# Designing a minibinder for adenylyl-sulfate kinase

The target is bacterial adenylyl-sulfate kinase.

Target sequence: MPSLIAFSGLPGVGKSTIARALSERIQAVYVRVDAVEAALKASVLIIHPAEDAGYRAAAAVARDNLTIGLDVVADTVNPVRETRALWAAIAAEAGARLVNVEVVCSDAGEHRRRVESRKSDIAGLSLPDWDAVQGRRFEPWMGDRLTLDTTELPIADCIARITDYIASRT

Starting binder: RSFKERVEGIMAALRAVEPEYFRKVEAVVEKHGLTDATEAKVRKEVEAVLKQMGYLAKYFLPIL

A model of the two together, with the target as the first chain:
Amino acid sequence: MPSLIAFSGLPGVGKSTIARALSERIQAVYVRVDAVEAALKASVLIIHPAEDAGYRAAAAVARDNLTIGLDVVADTVNPVRETRALWAAIAAEAGARLVNVEVVCSDAGEHRRRVESRKSDIAGLSLPDWDAVQGRRFEPWMGDRLTLDTTELPIADCIARITDYIASRT
Amino acid sequence: RSFKERVEGIMAALRAVEPEYFRKVEAVVEKHGLTDATEAKVRKEVEAVLKQMGYLAKYFLPIL
């Protein structure tokens, strides 16, 4: 049974660093919603704003890879019930195990510093400023998830906690 | 995949993101059981629960 590891977290909490490292560690298909959205916006299609197009395209890729038996790591903000339901339904449709990982940075000063010092590694992607991050609609999680606080938790410990959590759900 | 497996998948997804609707589907399953004999009734009642989810229903209804 493949796993869909769906990340959730505001910009600047460190979730992409963790998601990429996990994907390498477990040899999962890495699906980055921001990269899909950036590619769509760079296409001959005039997409402004992209709305949910990045999520829908990324979910379609994830569904196919899960269906053929590959683990998938979805690197996403995942801020609202609609996107969270999309990932959960993809896992259910593919017969995959859903693993939700919420990443937070509980030190507001450190979170702000990370947001303000970040550089994009995706051509054409504009990163949000601190006001945009703070104003971002982000609903509290109400269901099962692993929560990681990156204020002081090193990447290796994050990976270990995620792999232990995946194992506990088999 | 079997009907039982699809309902169990829906329940796992709802437990993760919509606990209120999970409990409603769980109640349907507890009432009837998941067997070949109960499939038509469980499908109808689970479908009715999923339709209460509004916009999100379109994600889950196709799984049944």

Every structure and binding effect described here is a computed prediction, not a measurement.

## Round 1

What happens with two swaps in the binder's fourth helix, Tyr59 to Leu and Ile63 to Phe? The pair is predicted to bind worse and is dropped. Leu59 still rests on the target's Ala85 and Leu86, but Phe63 keeps only Glu93, losing Ala89. Either the missing ring at 59 or the added bulk at 63 could be responsible.

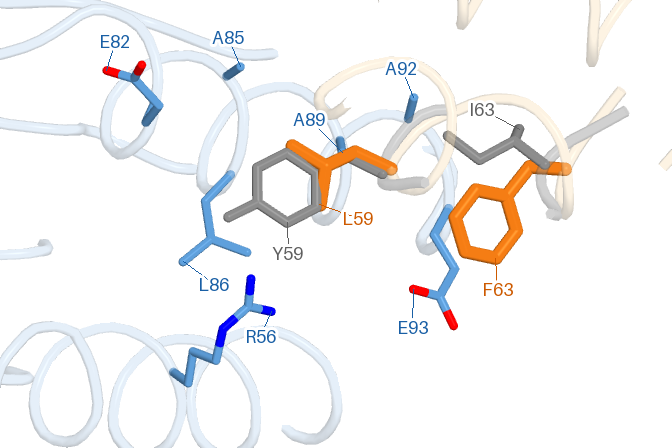
Tyr59 to Leu and Ile63 to Phe near target Ala85, Leu86, Ala89 and Glu93, with old side chains gray, new ones orange and target residues blue. Dashes in these pictures mark polar contacts in a single prediction; the text counts only contacts that most of the models share.

## Round 2

How do Ala13 to Glu and Arg15 to Gln fare in the first helix? Predicted binding is far worse, with no reliable placement of the binder, so both are discarded. Ala13 normally sits against target Ala88, while Arg15 grazes Gly143 and Asp144. A charged glutamate may fit poorly against alanine, though the swaps cannot be judged separately.

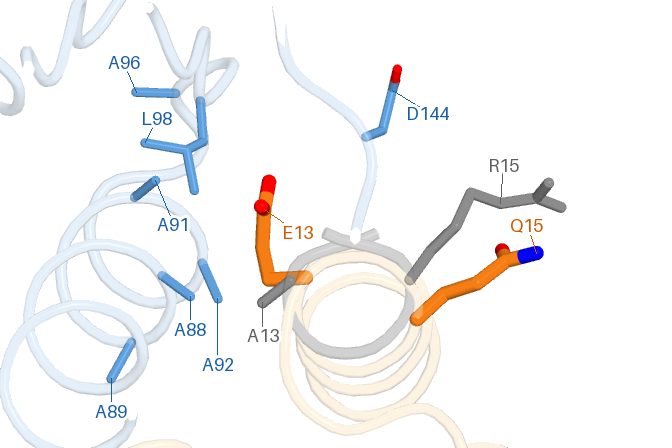
Ala13 to Glu and Arg15 to Gln, with target Ala88, Ala92 and Asp144.

## Round 3

What about Ile63 to Met alone? This design is predicted to bind worse, and isoleucine stays. Methionine keeps target Ala89 but trades Glu93 for Ala92, and the binder's Phe60 loses Ala89. A compact, branched side chain may suit this surface better than a long, flexible one.

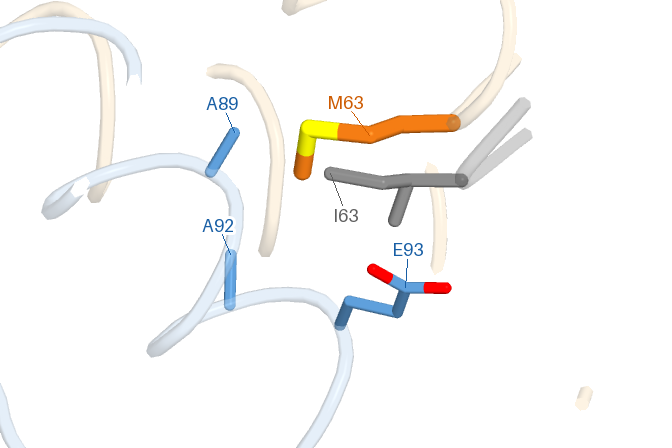
Ile63 to Met beside target Ala89, Ala92 and Glu93.

## Round 4

What does Val17 to Asp do in the first helix? The binder is predicted to bind far worse and has no dependable pose, so the swap is rejected. Valine lies against target Arg84 and Ala88. Despite the nearby arginine, partly burying a carboxylate probably costs too much.

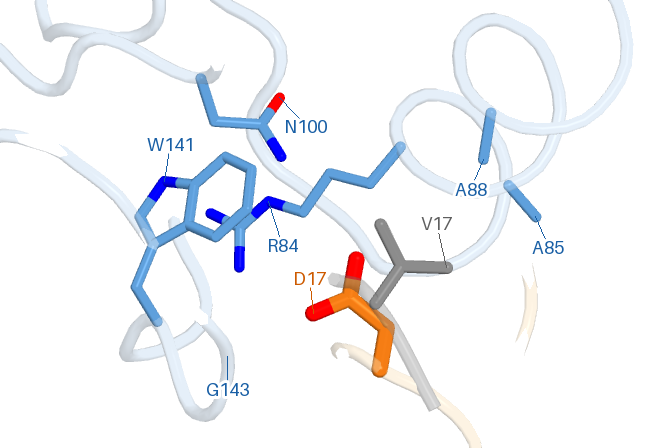
Val17 to Asp, with target Arg84, Ala85 and Ala88.

## Round 5

And Val17 to Thr together with Tyr59 to Phe? The combination is predicted to bind better and becomes the parent sequence. Threonine, uncharged and shaped like valine, keeps target Arg84 but leaves Ala88. Phe59 covers Ala85 and Leu86 as tyrosine does.

Elsewhere, the binder's Arg15 gains a salt bridge and a backbone hydrogen bond with target Asp144, and its Pro19 meets Met142. The binder may settle more closely against that loop, but neither swap can take sole credit.

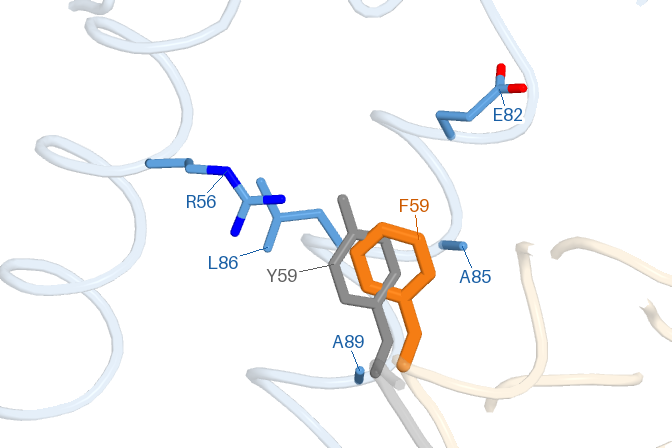
Tyr59 to Phe near target Glu82, Ala85 and Leu86.

## Round 6

Where does Arg15 to Ile lead? It is predicted to bind worse than the parent sequence, which keeps arginine. The backbone hydrogen bond to target Asp144 survives, but the salt bridge and packing against it vanish. This suggests that the long, positive side chain contributes something of its own.

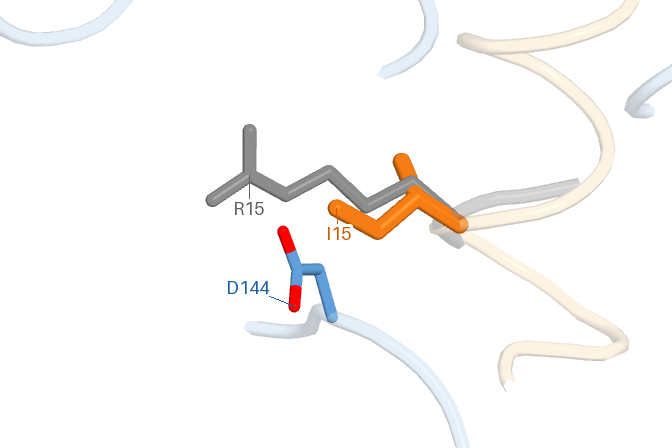
Arg15 to Ile beside target Asp144.

## Round 7

What follows from Arg1 to Gln at the binder's tip and Lys58 to Val in its fourth helix? Together they are predicted to bind worse, and neither is kept. Arg1 hydrogen-bonds to the backbone of target Ala92 and touches Gly95, whereas glutamine only brushes them. Val58 has no lasting target contact. Removing lysine's like charge near target Arg56 might seem helpful, yet the pair shows no benefit.

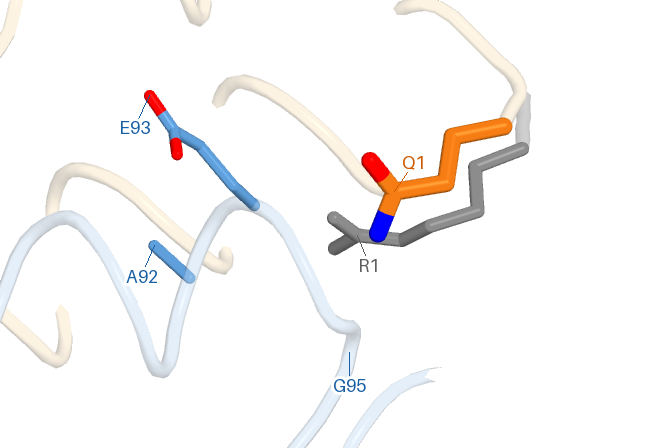
Arg1 to Gln near target Ala92, Glu93 and Gly95.

## Round 8

How much difference does Ala13 to Ser make? The variant is predicted to bind far worse, so alanine remains. Serine still touches target Ala88 and even adds a hydrogen bond to its backbone, so the contacts do not explain the decline. Possibly a hydroxyl is costly to bury here, or serine weakens the helix.

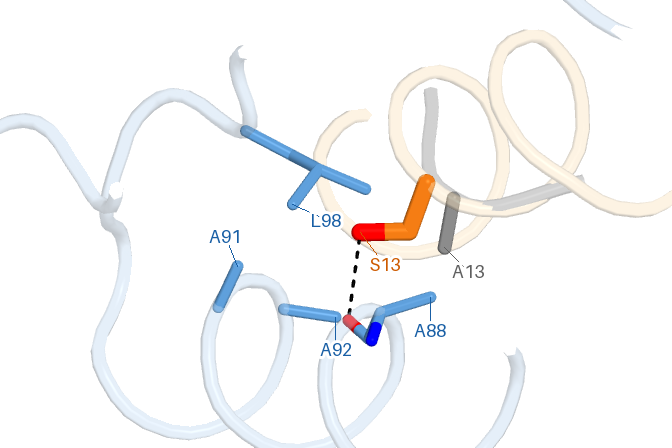
Ala13 to Ser among target Ala88, Ala91, Ala92 and Leu98.

## Round 9

What comes of Ala16 to Arg, also in the first helix? Far worse binding is predicted, with no trustworthy arrangement of the complex, and the swap is abandoned. Ala16 lightly touches target Leu98, Asn100, Trp141, Gly143 and Asp144. Those surroundings probably leave too little room for arginine.

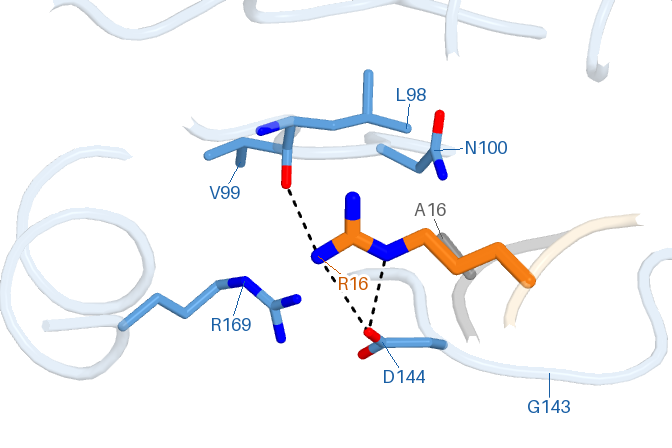
Ala16 to Arg, with target Leu98, Asn100, Gly143 and Asp144.

## Round 10

What if Phe59 to Tyr comes with Ile63 to Val? Predicted binding is about the same, and the parent sequence stands. Either ring lies on target Ala85 and Leu86. Valine retains Ala89 and Glu93 and adds Ala92. Unless their effects cancel, both conservative swaps are tolerated, which hints that Thr17 matters in round 5.

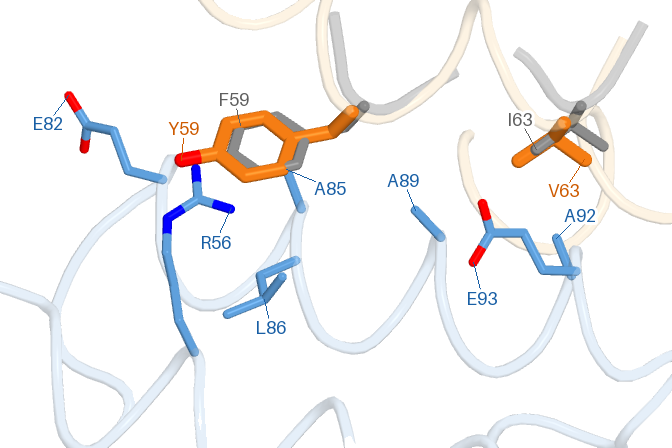
Phe59 to Tyr and Ile63 to Val along target Ala85, Leu86, Ala89 and Glu93.

## Round 11

How does Phe59 to Met compare? The design is predicted to bind far worse and is set aside. Methionine reaches the same target residues, Ala85 and Leu86. However, the binder's Arg15 loses its backbone bond to Asp144, and its Pro19 leaves Met142 and Gly143. A flat, rigid ring may help orient the whole binder, which would also fit the result with leucine in round 1.

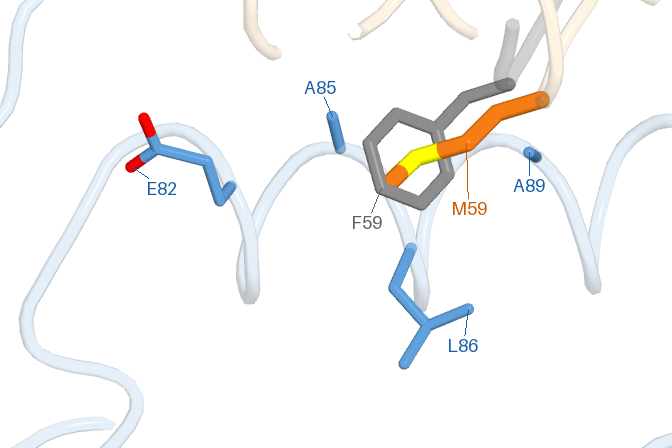
Phe59 to Met near target Ala85 and Leu86.

## Round 12

What is the effect of Arg1 to Ser? The binder is predicted to bind about as well, and the parent sequence is unchanged. Serine gives up arginine's contacts with target Ala92 and Gly95 at no evident cost. These look dispensable, casting suspicion on Lys58 to Val in round 7, although that swap is not tested alone.

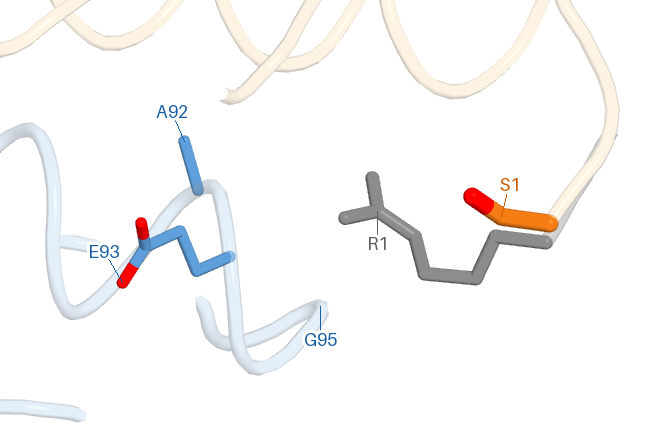
Arg1 to Ser near target Ala92, Glu93 and Gly95.

## Round 13

What happens with Ala16 to Gly? This version is predicted to bind better and takes over as the parent sequence. In place of alanine's glancing contacts, glycine forms a backbone hydrogen bond to target Asn100. Glycine usually destabilizes helices, but here losing the methyl group plausibly lets the backbone approach the target's strand.

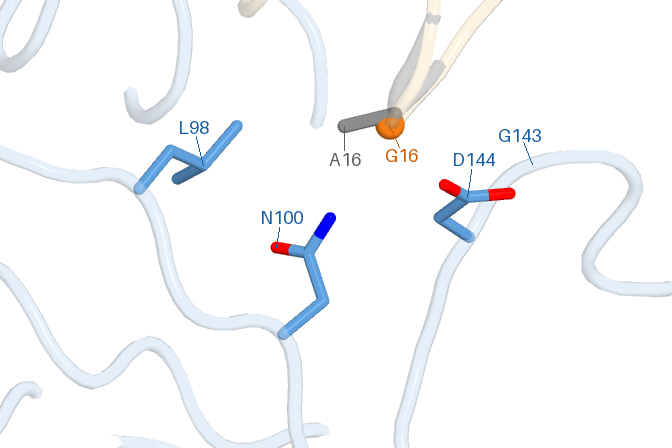
Ala16 to Gly beside target Leu98, Asn100, Gly143 and Asp144.

## Round 14

How does Glu18 to Asp play out in the loop after the first helix? Binding is predicted to be far worse, so glutamate stays. Both acids form a salt bridge with target Arg81, but with aspartate the binder's Gly16 loses its bond to Asn100. The shorter side chain may pull the binder out of position to reach the arginine.

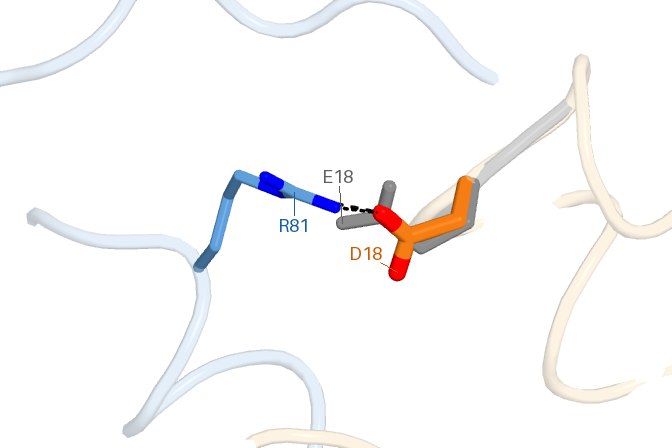
Glu18 to Asp beside target Arg81.

## Round 15

What about Pro19 to Tyr in the second helix with Tyr55 to Ile in the fourth? The pair is predicted to bind far worse and is not carried forward. Proline's packing against target Met142 and Gly143 gives way to a backbone hydrogen bond with Met142. Ile55 touches Glu82, as tyrosine does. Losing proline's rigidity or the ring at 55 could explain the result.

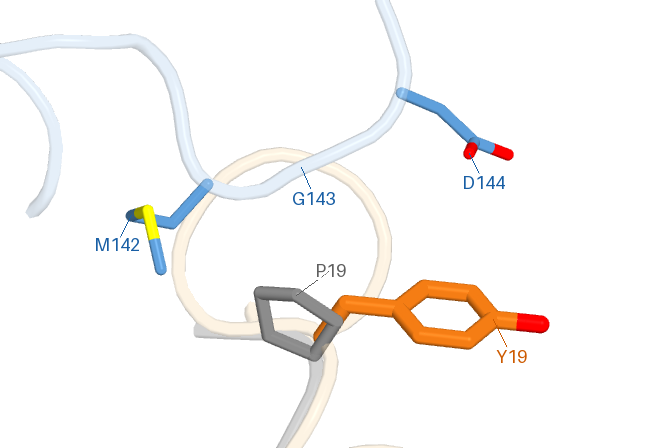
Pro19 to Tyr near target Met142, Gly143 and Asp144.

## Round 16

How does Leu56 to Tyr fare in the binder's fourth helix? It is predicted to bind worse, and leucine is retained. Both side chains lie against target Arg81 and Glu82. The binder's Tyr55 gains a hydrogen bond to Glu82, but its Gly16 loses the one to Asn100. The larger ring may tilt the binder away from that strand.

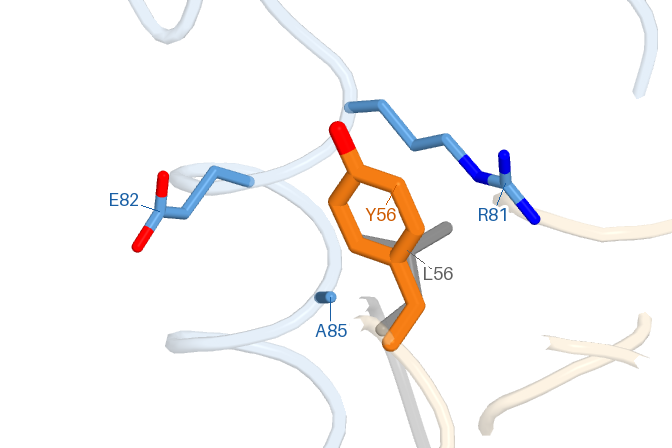
Leu56 to Tyr near target Arg81, Glu82 and Ala85.

## What the target wants

The best design comes from round 13 and carries Ala16 to Gly, Val17 to Thr and Tyr59 to Phe. It is predicted to bind far better than the starting binder, with a confidently modelled interface.

Final binder: RSFKERVEGIMAALRGTEPEYFRKVEAVVEKHGLTDATEAKVRKEVEAVLKQMGYLAKFFLPIL

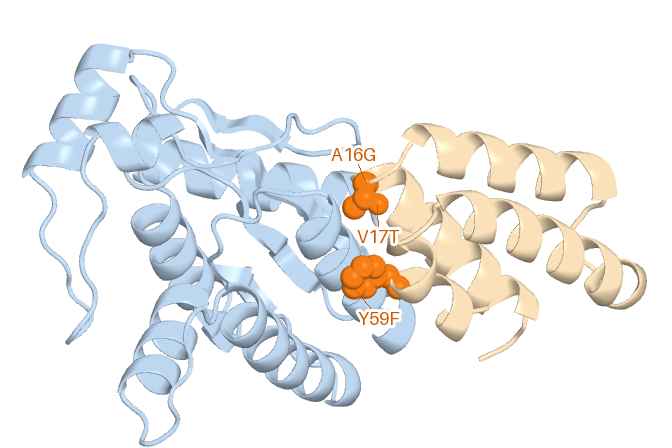
The whole final complex, with the target pale blue, the binder pale orange and side chains that differ from the start as orange spheres.

Along the target's alanine-rich helix, the predictions favor close, mostly nonpolar packing. The binder offers alanine at 13 against Ala88, an aromatic ring at 59 over Ala85 and Leu86, and a compact, branched side chain at 63 on Ala89. Its Phe60, never varied, also covers Ala85, while its Tyr55 and Leu56 meet Glu82.

Around the end of the binder's first helix, the predictions favor arginine at 15 for target Asp144, glycine at 16 for Asn100, a small uncharged residue such as threonine at 17 against Arg84, and glutamate at 18 for Arg81. The binder's Pro19 rests on Met142 and Gly143, while its Arg1 appears optional.

They disfavor polar side chains at binder position 13, bulk at 16 or 56, aspartate at 17 or 18, and methionine at 59 or 63. An added hydrogen bond or a preserved salt bridge does not ensure better predicted binding, especially when contacts elsewhere are lost.